# An antibody against HspQ, substitution by substitution

A lysine sat on a loop of the heat shock protein HspQ from Hyphomicrobiales, a positive charge in a site rich in tyrosines. That site was our target, and an antibody Fv was our binder.

The target sequence: MKNSKKATFNIGQIVKHKYYPFRGVVFDIDPEYANTEEYLMSIPQKIRPTKDQPFYHLLAENSETEYIAYVSEQNLELDDSDEPITHDELYNFFDEYVDGSYKSIKNLKH

The starting antibody: VH: QVQLVQSGAEVKKPGASVKVSCKAFGYNFLGYNIHWVRQAPGQGLEWVGWIYPGMDLTNYAQKFQGRVTMTRDTSISTAYMELSRLRSDDTAVYYCARSKLYLFYFSIWGQGTMVTVSS VL: DIQMTQSPSSVSASVGDRVTIACRASESILFYLNWYQQRPGKAPQLLIYAADDLHSGVPSRFSGSGSGTDFTLTINSLQPEDFATYYCQQGYTPPLTFGGGTKLEIK

Co-folded model of the target and the binder:
Amino acid sequence: MKNSKKATFNIGQIVKHKYYPFRGVVFDIDPEYANTEEYLMSIPQKIRPTKDQPFYHLLAENSETEYIAYVSEQNLELDDSDEPITHDELYNFFDEYVDGSYKSIKNLKH
Amino acid sequence: QVQLVQSGAEVKKPGASVKVSCKAFGYNFLGYNIHWVRQAPGQGLEWVGWIYPGMDLTNYAQKFQGRVTMTRDTSISTAYMELSRLRSDDTAVYYCARSKLYLFYFSIWGQGTMVTVSS
Amino acid sequence: DIQMTQSPSSVSASVGDRVTIACRASESILFYLNWYQQRPGKAPQLLIYAADDLHSGVPSRFSGSGSGTDFTLTINSLQPEDFATYYCQQGYTPPLTFGGGTKLEIK
């Protein structure tokens, strides 16, 4: 049965987590949950998402640290601050920052 | 089945460096953070930093900036912590611990590595 | 940095007692508070994450509560194996920080 929803966010967009204090740029999108059952059950019960929605891979940061995050659509919102991302891995995925989002002129590689 | 196994105890002189290893078993090493936490004798727990092996991303507590380097060898699923310019107050048990991406709690710990710094 | 303050620093109790340990954060960490047990000579072991989620295999006599800045670990019907030091830790944002610990001594 097909339960995937259309992704709200695109690769290169900057988003923030509704409950954790970080923001990030989307560098890959799963149409629905693609990690393990163990990982899903490790997410605090209070914010544990359903599987049948887009999940986003983020180059994530706060003021002092850099992370990788995997976050459901329901736990994300658009970051409209117009502040660029400073993550060290950024330029492995993107060539430039235009109008509040990142662009790649070339195909991304795994 | 999931476990972290650390290298053995070290005795060092002040000014030296130490490199502690943490070998991961039973899970995808590239997909999870490895943190380092130390405990001086009779003291509490102190977070040193972490590495995300999948992208070689590191984050260090400010206290250790400039003295600590965290690395990994993906071919043998092993993380390393190197602490330089050792001093006597670096004497501690050094633990590695795993967390799942931004879920910062430690369900899996290594057994600890005692590092003694003495003249 | 978010400072974590634990109290009391030590407590002495008898088998069967109910023990409560407090942990306070210097700023709101929502519910991202974790509890660990450390027995002498051993690595810490996770008890509770996200304030009140019990880790797999942990006896139900352990429970957690709180949100924001004030958190509590409760041990109901204390057992001899509960002799240990207990640490809280904020998992909200790096740098990750621990409380100073609470040593539980069984009479």

Every structure and change in binding here was a computed prediction, unchecked by experiment. Numbering runs sequentially along each chain. I'll label antibody residues heavy or light, so unlabelled residues are the target's. Each variant was built on, and compared with, the best so far: the working design.

## Heavy K to F at position 100

Heavy K100, in CDR-H3, lay against target residues E38, Y39 and S42, forming a salt bridge with E38 and a hydrogen bond with S42. Substituting F was predicted to enhance affinity.

The ring gave up both polar bonds but kept all three neighbours, so this helix probably suited broad packing better than charge pairing. The substitution entered the working design.

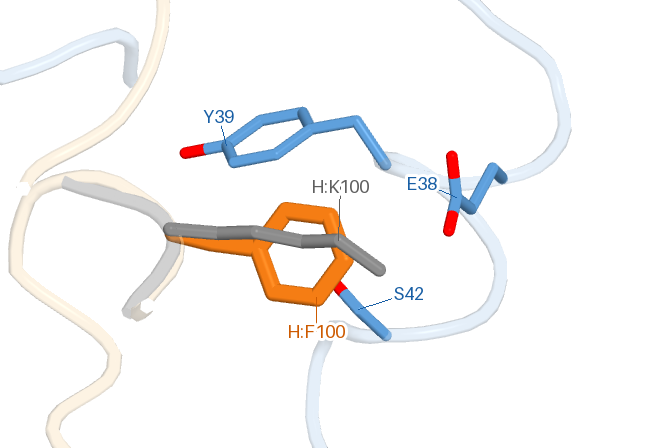
Heavy K (gray) to F (orange) at position 100, with target E38, Y39 and S42 in blue. The close-ups each come from a single predicted structure, whose polar contacts are dashed; the text follows the consensus of the predictions, so the two can differ.

## Light A to M at position 50

In CDR-L2, light A50 rested on P44, and its backbone hydrogen-bonded to K46. Set against the working design, the M variant's predicted binding was far inferior.

Methionine reached Y20 as well as P44, but the bond to K46 disappeared. The longer chain may have pushed the target loop away. Alanine stayed.

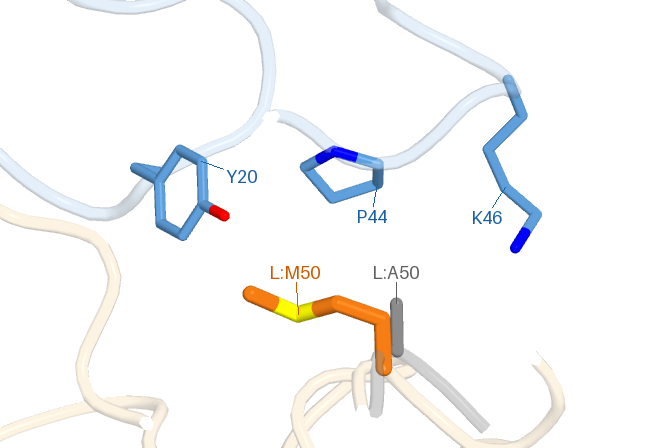
Light A to M at position 50, with target Y20, P44 and K46.

## Light D to R at position 52

Light D52, also in CDR-L2, formed a salt bridge with K46, our opening lysine. Modelling R here appeared to impair binding severely.

Arginine found no lasting partner. Reversing the charge presumably turned attraction into repulsion, and aspartate was retained.

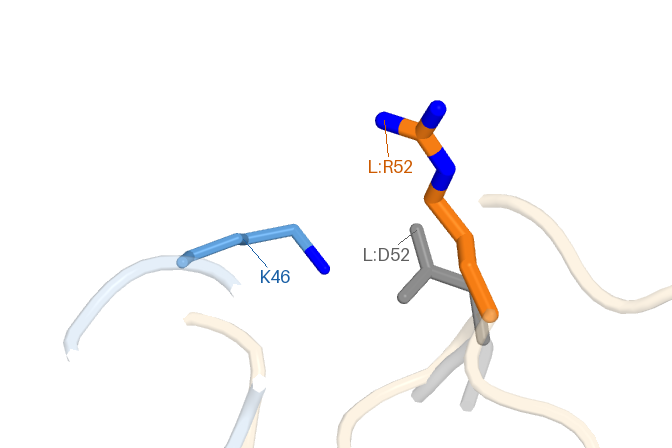
Light D to R at position 52, with target K46.

## Light P to G at position 94

Light P94 in CDR-L3 leaned on T65. Changing it to G was computed to be affinity-neutral.

Glycine only grazed E64, suggesting that the proline's contact had contributed little. This tie, like any tie, left the working design unchanged.

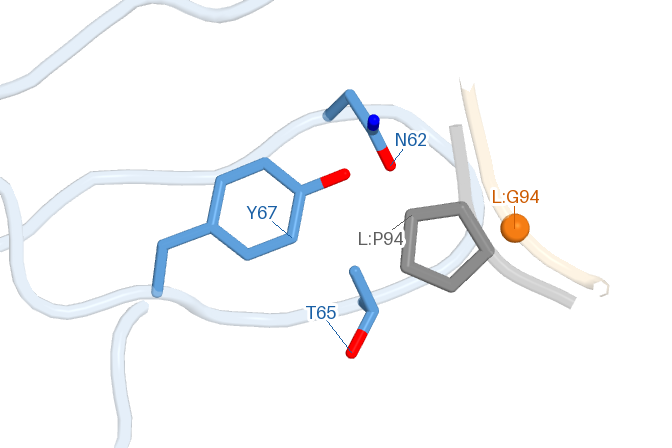
Light P to G at position 94, with target N62, T65 and Y67.

## Heavy R to W at position 98

At the base of CDR-H3, heavy R98 made a salt bridge with E38. Compared with the working design, the W variant was predicted to bind less well.

Tryptophan held no stable target contact. The bridge was gone, but the cost may instead have come from fitting a bulky ring at the foot of the loop. Arginine remained.

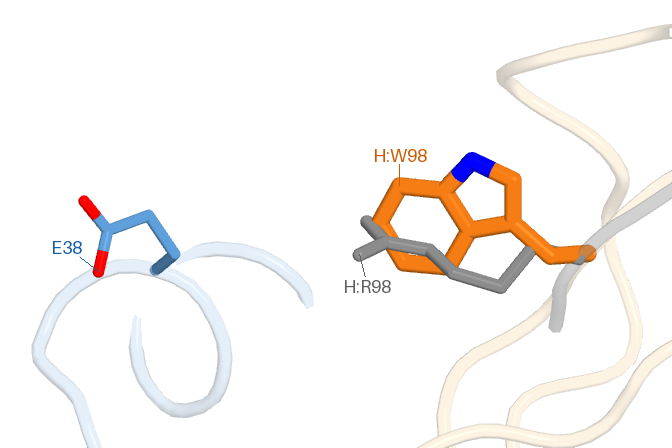
Heavy R to W at position 98, with target E38.

## Heavy L to Y at position 57

Heavy L57 in CDR-H2 nestled against Y67, I68 and H87. With Y modelled in its place, binding appeared greatly impaired.

Tyrosine kept H87 and hydrogen-bonded to E66's side chain and backbone, but left Y67 and I68, while heavy M55 lost F27. The new bonds apparently could not replace that nonpolar fit, so leucine stayed.

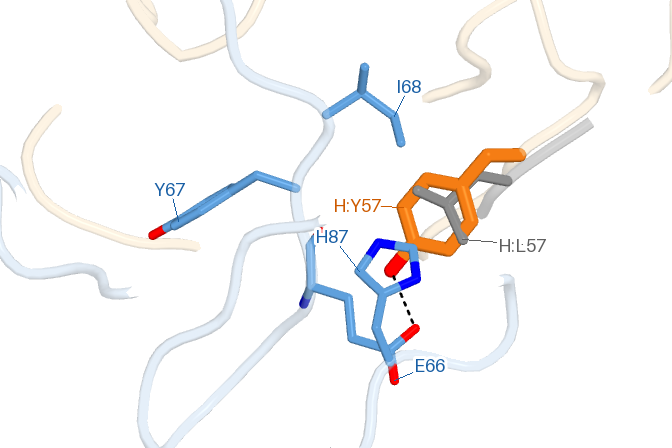
Heavy L to Y at position 57, with target E66, Y67, I68 and H87.

## Heavy Y to F at position 105

Heavy Y105 in CDR-H3 touched S42 and hydrogen-bonded to its backbone. The F substitution was neutral for predicted affinity.

The ring still met S42 without the hydrogen bond, so the hydroxyl seemed dispensable.

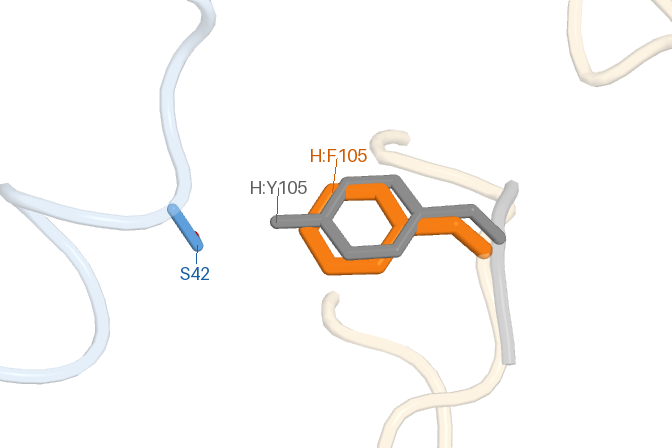
Heavy Y to F at position 105, with target S42.

## Light Y to L at position 32

In CDR-L1, light Y32 lay against Y19 and Y20 and hydrogen-bonded to Y19's backbone. Against the working design, the L variant's computed binding was superior.

Leucine kept only Y20, but light L30 now reached Y19, and heavy Y32 gained N35 and Y39. A smaller hydrophobic side chain may have let the surrounding loops settle more comfortably. This substitution was carried forward.

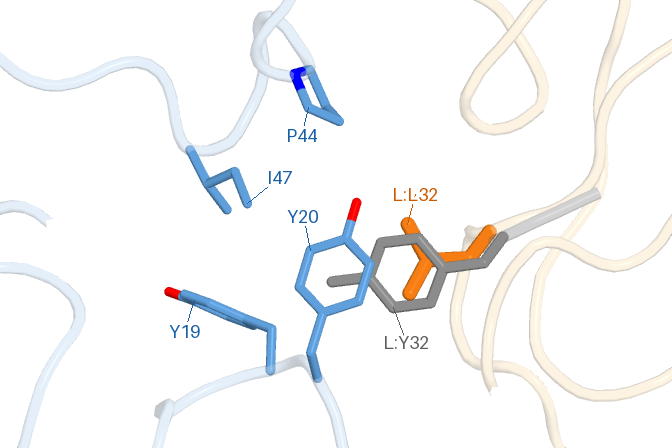
Light Y to L at position 32, with target Y19, Y20, P44 and I47.

## Light F to Q at position 31

Next door, light F31 spanned Y19, P44, K46 and I47. In the model, Q appeared to weaken binding.

Glutamine merely brushed K46, and light A50 lost its bond to that lysine. A flexible polar chain was probably a poor stand-in for the broad ring. Phenylalanine was kept.

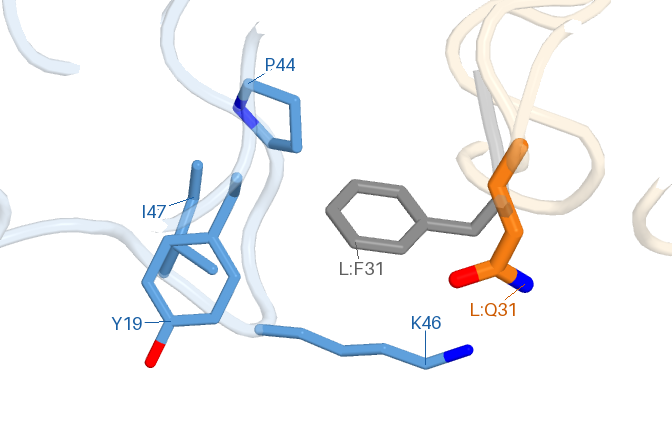
Light F to Q at position 31, with target Y19, P44, K46 and I47.

## Light Y to W at position 92

Light Y92 in CDR-L3 sat on P21. Replacing it with W was predicted to leave affinity about the same.

Tryptophan covered the same proline, and although contacts shifted elsewhere, either aromatic face seemed to serve.

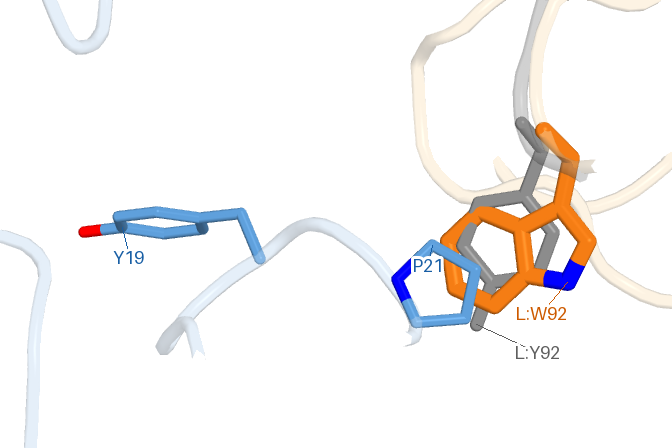
Light Y to W at position 92, with target Y19 and P21.

## Heavy W to R at position 50

Heavy W50 in CDR-H2 pressed against T65 and Y67. The R variant's predicted binding was indistinguishable from the working design's.

Arginine hydrogen-bonded to T65 and the backbone of E66, while heavy N59 switched its bond from E66 to T65. Polar gains may have balanced the lost packing.

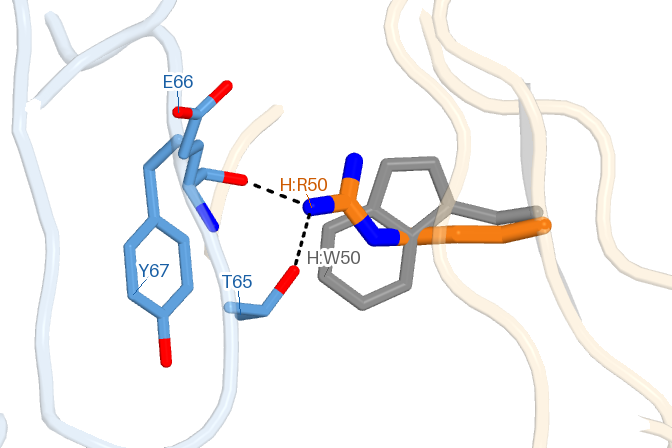
Heavy W to R at position 50, with target T65, E66 and Y67.

## Heavy Y to A at position 32

Heavy Y32 in CDR-H1 hydrogen-bonded to N35 and touched Y39. Modelling A there appeared to leave binding unaffected.

Alanine maintained neither contact, which suggested that both were peripheral.

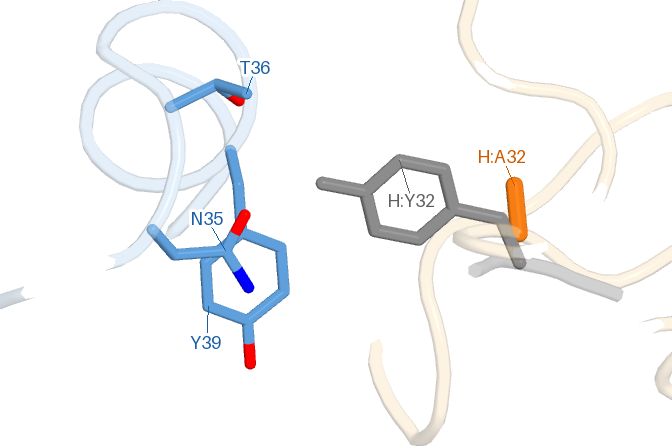
Heavy Y to A at position 32, with target N35, T36 and Y39.

## Heavy Y to H at position 52

Heavy Y52 in CDR-H2 rested on I68. The change to H was computed to be affinity-neutral.

Histidine still met I68, so a smaller ring was apparently enough.

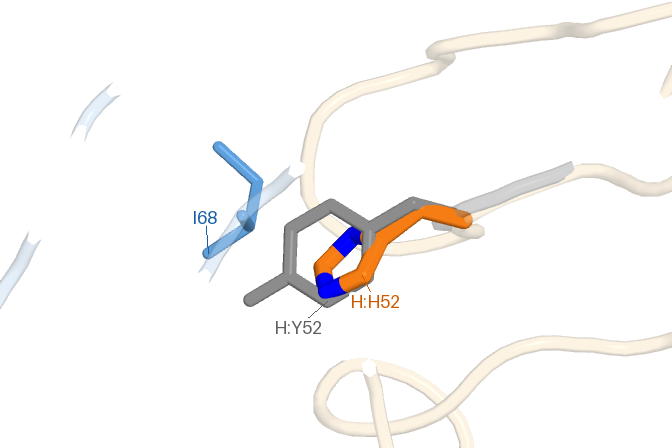
Heavy Y to H at position 52, with target I68.

## Heavy R to A at position 98

Heavy R98 still had its salt bridge to E38. Set beside the working design, the A variant was predicted to bind about equally well.

Alanine lost the bridge, and heavy Y32 lost its contacts too. That pointed to bulk, more than missing charge, as tryptophan's earlier problem here.

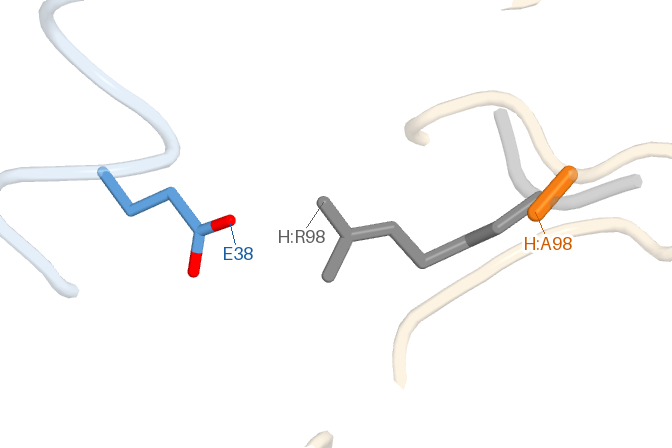
Heavy R to A at position 98, with target E38.

## Heavy Y to P at position 105

Heavy Y105 still held S42 through packing and a hydrogen bond. With P modelled instead, binding appeared essentially unchanged.

Proline made no persistent target contact, while light Y49 gained a hydrogen bond to R48. Either the ring mattered little or that bond compensated; the contacts could not say which.

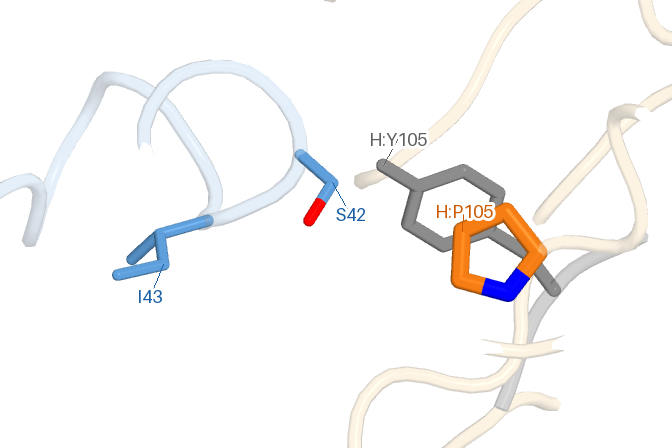
Heavy Y to P at position 105, with target S42 and I43.

## Heavy Y to D at position 32

Heavy Y32, in contact with N35 and Y39, was this time replaced by D. The prediction was an affinity-neutral change.

Like alanine, aspartate did not hold on to the target, again implying a tolerant position.

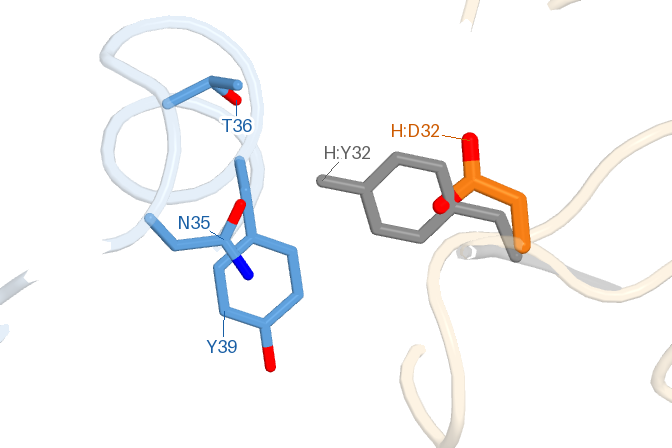
Heavy Y to D at position 32, with target N35, T36 and Y39.

## The resulting design

The best design combined heavy K to F at position 100 with light Y to L at position 32. It was predicted to bind far better than the starting antibody, and its interface was modelled with confidence.

Its sequence: VH: QVQLVQSGAEVKKPGASVKVSCKAFGYNFLGYNIHWVRQAPGQGLEWVGWIYPGMDLTNYAQKFQGRVTMTRDTSISTAYMELSRLRSDDTAVYYCARSFLYLFYFSIWGQGTMVTVSS VL: DIQMTQSPSSVSASVGDRVTIACRASESILFLLNWYQQRPGKAPQLLIYAADDLHSGVPSRFSGSGSGTDFTLTINSLQPEDFATYYCQQGYTPPLTFGGGTKLEIK

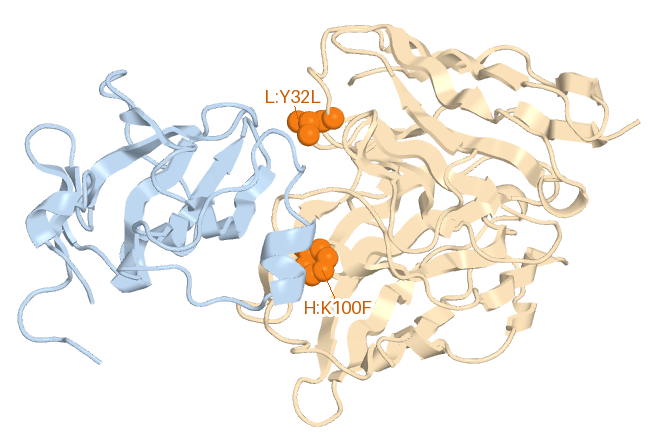
The whole final complex, with HspQ pale blue, the antibody pale orange, and heavy F100 and light L32 as orange spheres.

So what did this target want? In the models, CDR-H3 formed a hydrophobic centre, with heavy L101, Y102, L103 and F104 among Y20, Y39 and Y67, although those four were never varied. Around it, the predictions favored an aromatic ring at heavy 100, leucines at heavy 57 and light 32, and a broad nonpolar face at light 31. Beside K46, they favored a small residue at light 50 and a negative charge at light 52.

They tolerated the substitutions tried at heavy 32, 50, 52 and 105 and at light 92 and 94. They disfavored bulky replacements at light 50 and heavy 98, a positive charge facing K46, and trading the nonpolar fit at heavy 57 or light 31 for a more polar side chain.